# Nanobody swaps against a DUF6378 domain-containing protein

The target is a bacterial DUF6378 domain-containing protein (possibly one domain of it): MKGKAMLRRAAAVVDARRALYGEPRRSMEAVAKRWSITLGYPVTPAQVVLCLIDLKLARLARDPHHTDSILDVAGYAAVLAEVTR

The starting nanobody, and so the first reference: QVQLVESGGGSVQAGGSLRLSCAASGNTDSLLRMGWFRQGPGKEREGVASINTISGNTYYTDSVKGRFTISQDNAKNTIYLQMNSLKPEDTAMYFCAGSVSFFAGYLDPSDYDYWGRGTQVTVSS

The predicted pose of the binder on its target:
């Protein structure tokens, strides 16, 4: 898949998930609340997104051809931009 | 907003073949998984075949392996199910489904976000 096509698909996925599940900021805020309880330490929405990117990078370190994870990194980068705005 | 429209259903005698088509429209670039599901009389909806639209990897329930083939034509935003060596137990309403989830299971209907209205397949002995 060409890089431009990957970005186009990541954008489409972010749009579809917003329509189905609501704004990414609200989802990341909800996860941050749950992770704060789990860890006993305050977690921000931006930190949630960074950790999710880290999960995908760990997969890509073992298999850099894993296209699902490549697309996820692009999508979470867009989400990170939204939650830090 | 994705719409899925199935076609190609019908009646056929055991041993025959049918080819189902599912045309997607709307935000089709968001569809990471697509698949075929079926529901027979008095049964729950079950996964038949699915495809990862990015990698092209395919998945099949055991009862259709070697008989059914899922494929995609990305230029037409369409997936197909070629159904060969049909049996009476393949009689069901067949549904096309699509998922925008990165972690969706391949044959679990609860992991799919968009559904077509279905096309009937009837296999007589």
């Amino acid at each position: 898949m060409k890089g431009k096509a990957m970005l186009r698909r990541a954008a489409a996925v972010v749009d579809a998930r917003r329509a189905l599940y609501g704004e990414p900021r609200r989802s990341m805020e909800a996860v941050a609340k749950r992770w704060s309880i789990t860890l006993g330490y305050p977690v921000t929405p931006a930190q949630v997104v960074l950790c999710l990117i880290d999960l995908k990078l760990a997969r890509l370190a073992r298999d850099p051809h894993h296209t699902d994870s490549i697309l996820d990194v692009a999508g979470y980068a867009a989400v990170l931009a939204e939650v830090t705005r | 907003q994705v719409q899925l429209v199935e076609s190609g259903g019908g009646s056929v005698q055991a041993g025959g073949s049918l080819r189902l088509s599912c045309a997607a429209s709307g935000n089709t670039d968001s569809l990471l998984r697509m698949g075929w599901f079926r529901q027979g009389p008095g049964k729950e909806r079950e996964g038949v075949a699915s495809i990862n639209t990015i990698s092209g990897n395919t998945y099949y329930t055991d009862s259709v392996k070697g008989r059914f083939t899922i494929s995609q034509d990305n230029a037409k935003n369409t997936i197909y199910l070629q159904m060969n060596s049909l049996k009476p137990e393949d009689t069901a309403m067949y549904f096309c489904a699509g998922s925008v989830s990165f972690f969706a299971g391949y044959l679990d209907p609860s992991d799919y976000d968009y559904w077509g209205r279905g096309t009937q397949v009837t296999v007589s002995s």

Every structure and every binding call below is computed; nothing here has been measured. Residue numbers simply count along each chain, so they aren't Kabat or IMGT numbers.

## S101P + F102Y

Both swaps sit in CDR3 of the binder. Ser101 makes only slight contact with target Arg17, while Phe102 packs against target Leu71 and Asp72. Modeling suggests that, upon S101P + F102Y, the binder loses affinity for the target, so the reference stays as it is. The mutant's side chains can't be placed with confidence, so the contacts don't explain the drop. Proline probably stiffens the loop, but the two swaps can't be told apart here.

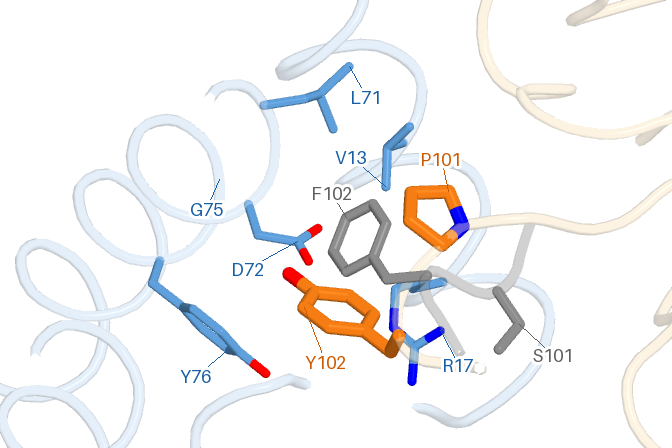
Close-up of S101P + F102Y with target residues Val13, Arg17, Leu71, Asp72, Gly75 and Tyr76; the old side chains are gray, the new ones orange and the target's residues blue. These views use one predicted model apiece and draw its polar contacts as dashes; only those that persist from model to model count as bonds in the text.

## Y114D

Tyr114, near the end of CDR3, lays its ring against target Leu20. Entry Y114D — predicted effect: unfavorable for binding. The reference is unchanged. There is no reliable placement for Asp114, but a likely reason is that a small, charged side chain can't replace an aromatic ring next to a leucine.

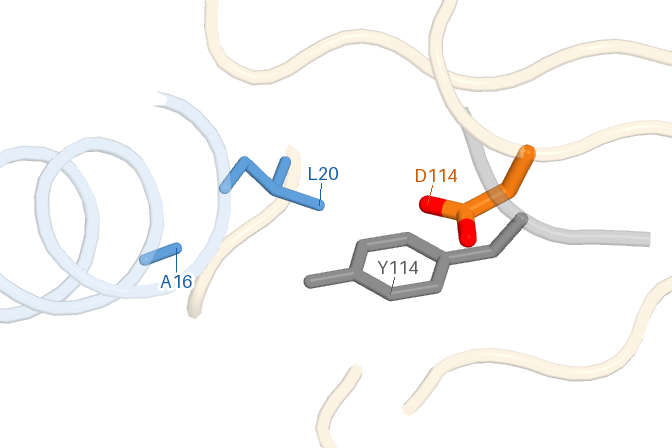
Close-up of Y114D with target residues Ala16 and Leu20.

## L31F + T53K

Leu31 in CDR1 hydrogen-bonds to target Arg9 through its backbone, and Thr53 in CDR2 also hydrogen-bonds to Arg9. Adding L31F + T53K to the binder should make binding weaker, according to the model, and the reference stands. Neither new side chain settles into a trustworthy position. Lysine brings a positive charge close to an arginine, which probably doesn't help, but phenylalanine could be equally to blame.

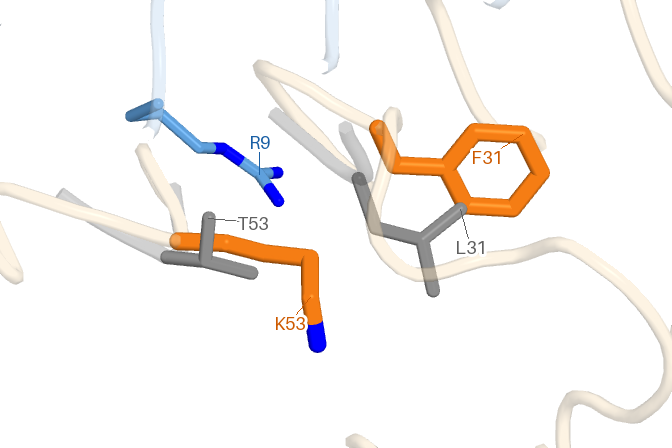
Close-up of L31F + T53K with target residue Arg9.

## V100W

Val100 is a small CDR3 side chain packed on target Ala16. The V100W variant is likely to bind the target less avidly than the reference, which therefore stays. The model gives no dependable position for Trp100. My inference is size: tryptophan is far bulkier than valine, and the spot may not have room for it.

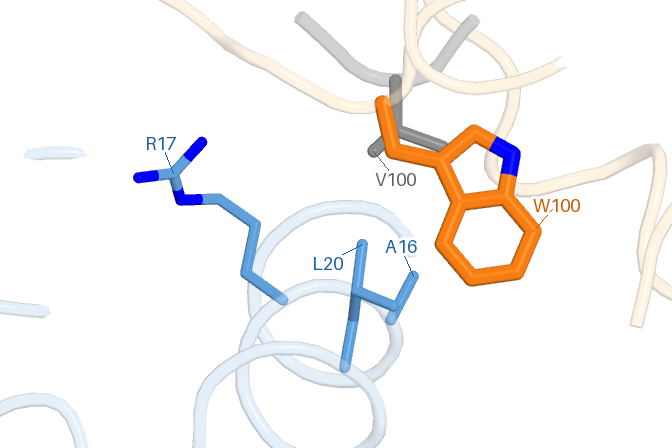
Close-up of V100W with target residues Ala16, Arg17 and Leu20.

## F102H

Back to Phe102, which still packs on target Leu71 and Asp72. This time the swap is to histidine, on its own. Annotation for F102H: affinity-enhancing, as a prediction. This mutant becomes the new reference.

His102 now packs on target Asp68 and Asp72 and hydrogen-bonds to Asp72, while the binder's Val100 gains packing on target Leu20. Histidine can carry a positive charge, which plausibly suits a site with two aspartates better than a plain hydrophobic ring does.

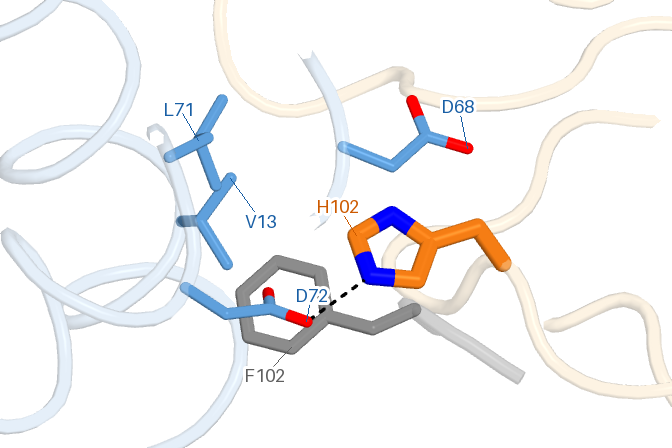
Close-up of F102H with target residues Val13, Asp68, Leu71 and Asp72.

## I54T

Ile54 in CDR2 packs on target Met1 and Thr67. Within the binder, the I54T change is not predicted to alter its affinity for the target, and the reference keeps its isoleucine.

Thr54 still packs on Thr67 and gains a hydrogen bond to target Arg9, but gives up Met1. Elsewhere, His102 picks up a hydrogen bond to Asp68 but no longer packs on Asp72, and the salt bridge from the binder's Arg33 to Asp68 disappears. The likely reading is a trade: some greasy contact lost, some polar contact gained.

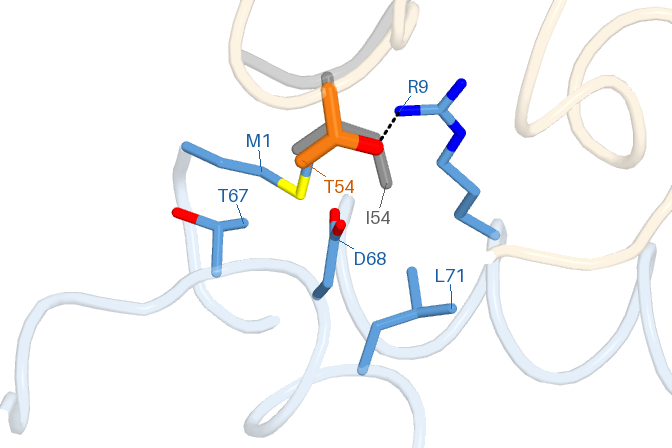
Close-up of I54T with target residues Met1, Arg9, Thr67, Asp68 and Leu71.

## L31G

Leu31 is tested alone here, with its backbone hydrogen bond to target Arg9 in place beforehand. Modeling suggests that, upon L31G, the binder loses a large part of its affinity for the target. The reference doesn't move. The mutant has no confident placement of its own. Glycine has no side chain and makes a backbone more flexible, so this stretch of CDR1 may no longer hold its shape.

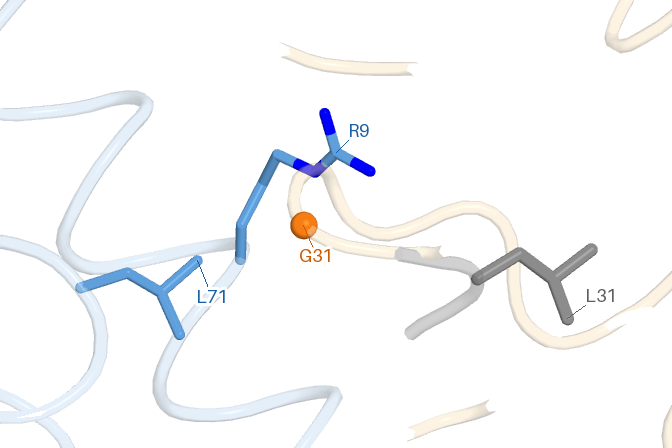
Close-up of L31G, the variant laid onto the earlier design's pose, with target residues Arg9 and Leu71.

## S30A + D113E

Ser30 in CDR1 packs on target Ala12 and Val13. Asp113 in CDR3 packs on target Leu20 and hydrogen-bonds to target Tyr21. Entry S30A + D113E — predicted effect: favorable for binding. Both swaps go into the new reference.

Ala30 and Glu113 keep the contacts of the residues they replace. Oddly, other contacts vanish: Arg33's salt bridge to Asp68, and Val100's backbone hydrogen bond to Arg17 and packing on Leu20. So the contact list doesn't explain the gain. Losing a polar hydroxyl beside Ala12 and Val13 may help, but no mutant separates the two swaps.

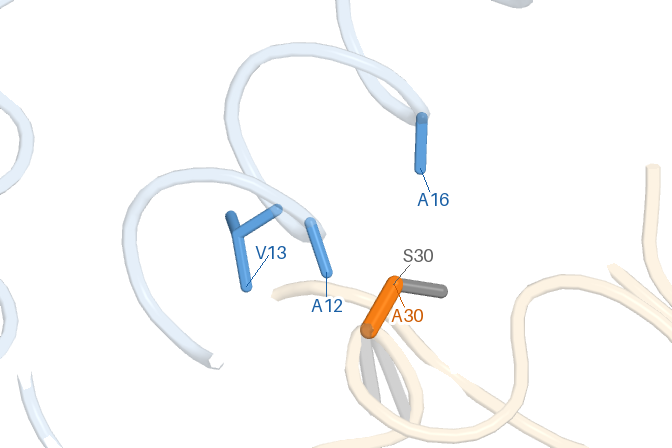
Close-up of S30A with target residues Ala12, Val13 and Ala16.

## I54T, on the updated reference

The same CDR2 swap is now tried in the new background, where Ile54 again packs on target Met1 and Thr67. Adding I54T to the binder should make binding no different, so the reference keeps Ile54. Thr54 once more exchanges the Met1 contact for a hydrogen bond to Arg9 and stays packed on Thr67. The same trade probably balances out again.

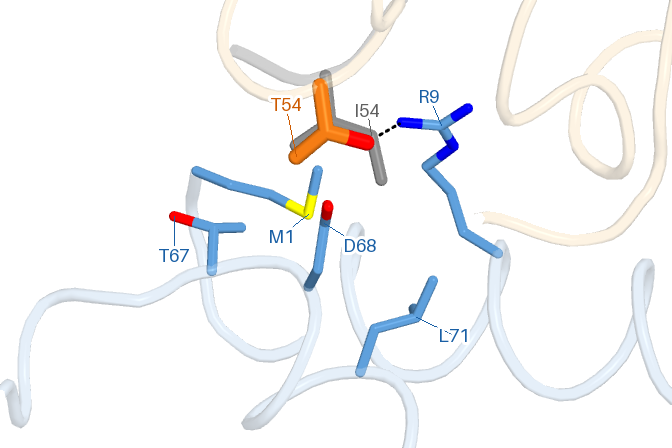
Close-up of I54T with target residues Met1, Arg9, Thr67, Asp68 and Leu71.

## L31M

Leu31 still offers its backbone hydrogen bond to target Arg9. The L31M variant is likely to bind the target about as well as the reference, which stays with leucine. Met31 makes the same backbone hydrogen bond. Methionine is also hydrophobic and of similar size, which probably explains why so little changes.

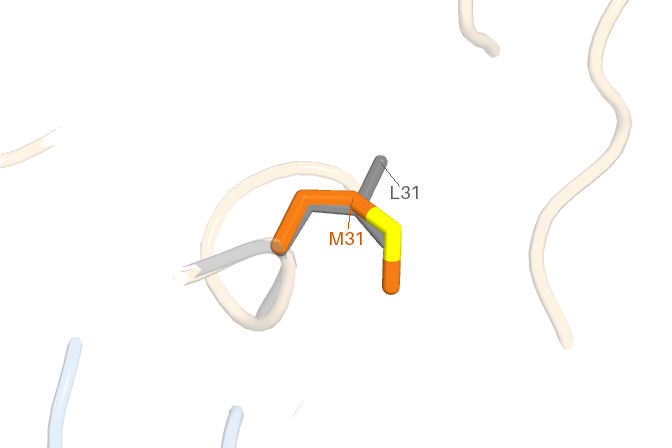
Close-up of L31M; no target residue is close enough to be drawn.

## H102I

His102 packs on target Asp68 in the current reference. Annotation for H102I: affinity-reducing, again as a prediction, and histidine stays. Ile102 still packs on Asp68, and the binder's Asn27 even gains packing on target Ala12. What isoleucine can't offer is a hydrogen bond or a positive charge near the aspartates, and that is the probable cost.

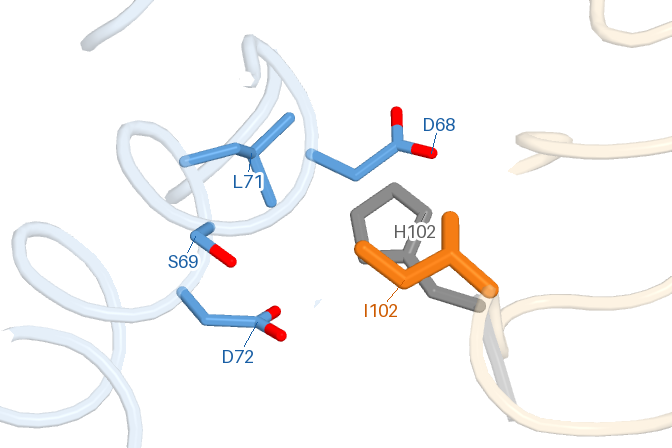
Close-up of H102I with target residues Asp68, Ser69, Leu71 and Asp72.

## V100E

Val100 now touches target Val13, Ala16, Arg17 and Leu20 only lightly. Within the binder, the V100E change is predicted to decrease its affinity for the target, and by a wide margin. The reference holds. Glu100 gets no reliable placement. Arg17 might look like a partner for it, but the neighbors are otherwise mostly hydrophobic, so burying a charge there is the likelier problem.

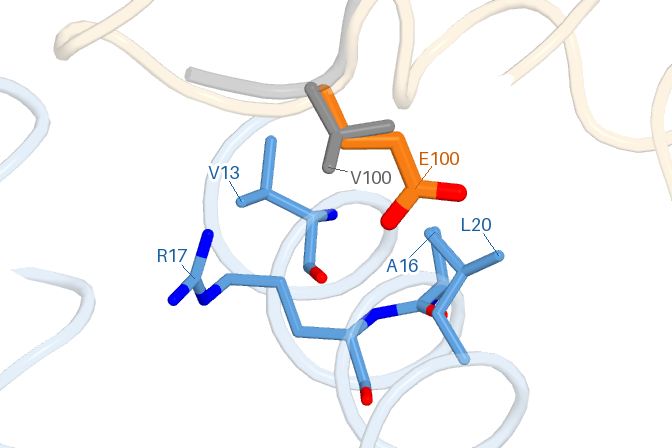
Close-up of V100E, the variant laid onto the earlier design's pose, with target residues Val13, Ala16, Arg17 and Leu20.

## F103R

Phe103, next to His102 in CDR3, has no lasting contact with the target in the current reference. Modeling suggests that, upon F103R, the binder gains affinity for the target, and the mutant becomes the new reference. Arg103 has no lasting contact either, so the modelled interface offers no explanation for the gain.

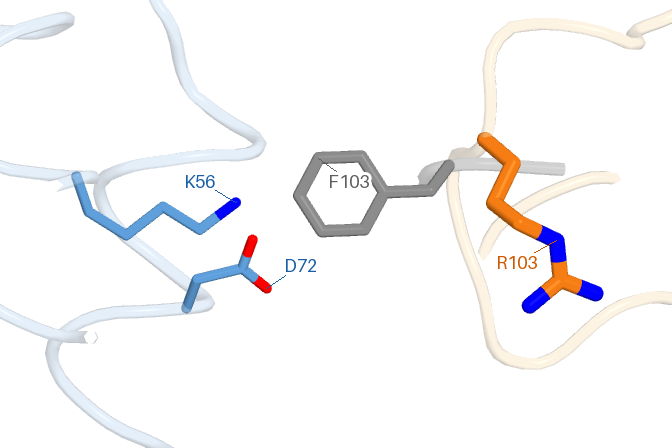
Close-up of F103R with target residues Lys56 and Asp72.

## A30Q + H102Y

Ala30 packs on target Ala12 and Val13; His102 packs on target Asp68 and hydrogen-bonds to Asp72. Entry A30Q + H102Y — predicted effect: strongly unfavorable for binding. The reference remains. Neither new side chain can be placed with confidence. Glutamine is larger and more polar than alanine, and tyrosine lacks histidine's ability to turn positive; either could contribute, and the pair can't be untangled.

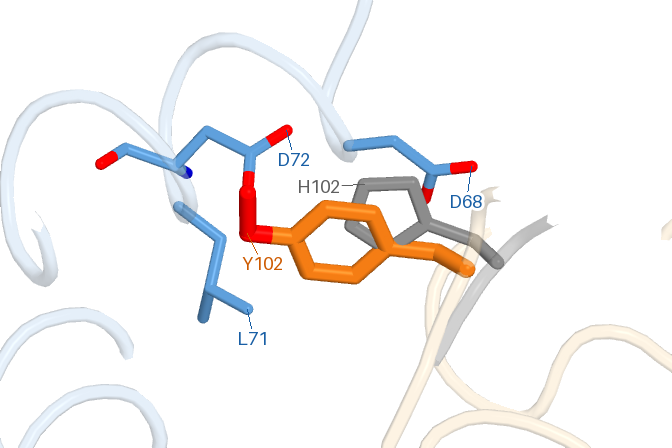
Close-up of H102Y with target residues Asp68, Leu71 and Asp72.

## D29Q + A30I

Asp29 in CDR1 forms a salt bridge with target Arg8, packs on Arg8 and Arg9, and makes a backbone hydrogen bond to Arg9. Ala30 packs on Ala12 and Val13. Adding D29Q + A30I to the binder should make binding much weaker, so the reference stays put.

Gln29 keeps the backbone hydrogen bond but, being neutral, can't form the salt bridge. Ile30 packs on Ala12 and Ala16, and Asn27 loses its hydrogen bond to Ala12's backbone. Val100 and Glu113 gain some packing, evidently not enough to compensate. The lost charge pair is a reasonable suspect, though the bulkier Ile30 may share the blame.

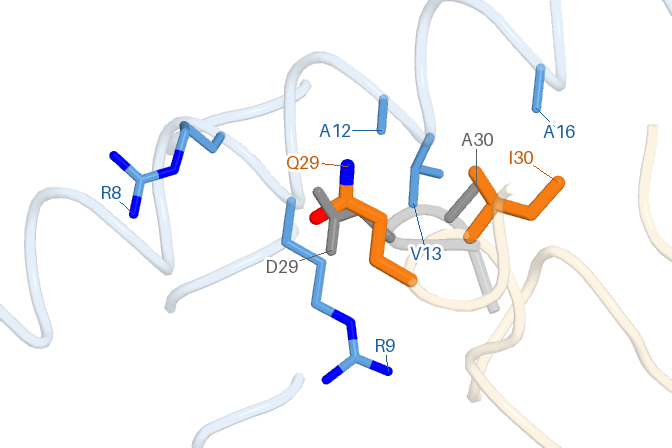
Close-up of D29Q + A30I with target residues Arg8, Arg9, Ala12, Val13 and Ala16.

## L32Y

Leu32 in CDR1 packs on target Val13 and Leu71. The L32Y variant is likely to bind the target far less avidly than the reference, which is kept. Yet Tyr32 holds both packing contacts and adds a hydrogen bond to Asp72. The contacts therefore don't explain the loss; the extra bulk may cost more than the new bond brings.

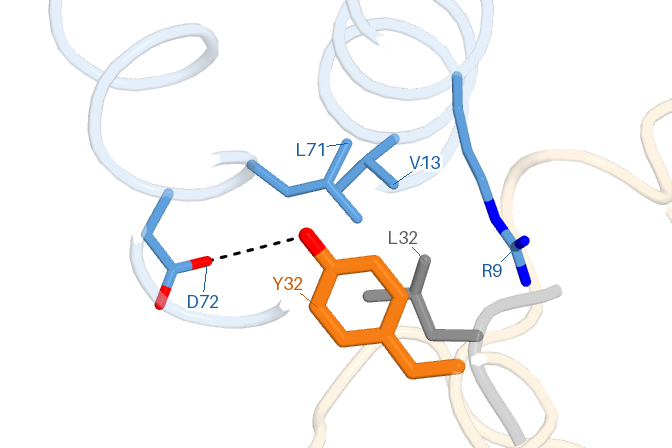
Close-up of L32Y with target residues Arg9, Val13, Leu71 and Asp72.

## The overall best

That leaves the F103R mutant on top, carrying S30A, F102H, F103R and D113E. It is predicted to bind far better than the start, with moderate confidence in the interface: QVQLVESGGGSVQAGGSLRLSCAASGNTDALLRMGWFRQGPGKEREGVASINTISGNTYYTDSVKGRFTISQDNAKNTIYLQMNSLKPEDTAMYFCAGSVSHRAGYLDPSDYEYWGRGTQVTVSS

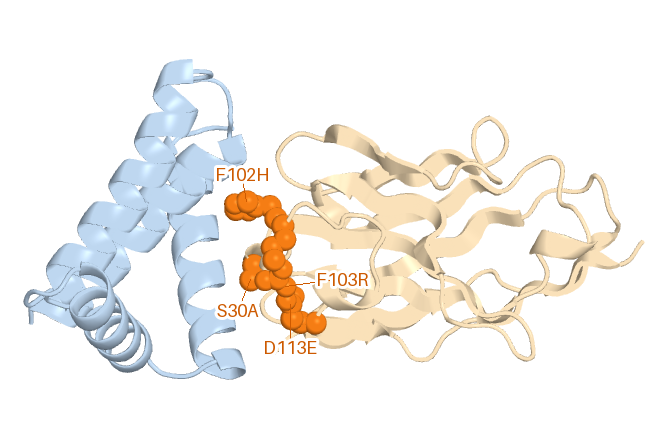
The whole final complex, target pale blue and binder pale orange, with the side chains that differ from the start as orange spheres.

## What this target wants from a binder

The predictions favor a CDR1 that stays small and hydrophobic where it meets Ala12, Val13 and Leu71. Leucine at 32 looks much better than tyrosine. Alanine at 30 sits in the best design, though every swap there came with a partner. Position 31 accepts leucine or methionine but not glycine. Keeping Asp29 opposite Arg8 seems wise, with the same doubt about paired swaps.

In CDR3, histidine is the favored side chain at 102, facing Asp68 and Asp72: phenylalanine and isoleucine do worse, and tyrosine fares poorly in both pairs that include it. Position 100 wants a modest hydrophobic residue such as valine, neither bulky nor charged. Tyr114 should keep its ring against Leu20. Glu113 and Arg103 belong to the best design, but the contacts don't show why.

CDR2 is more forgiving at 54, where isoleucine and threonine come out even. A lysine at 53, near Arg9, is best avoided, though it was only tried alongside L31F.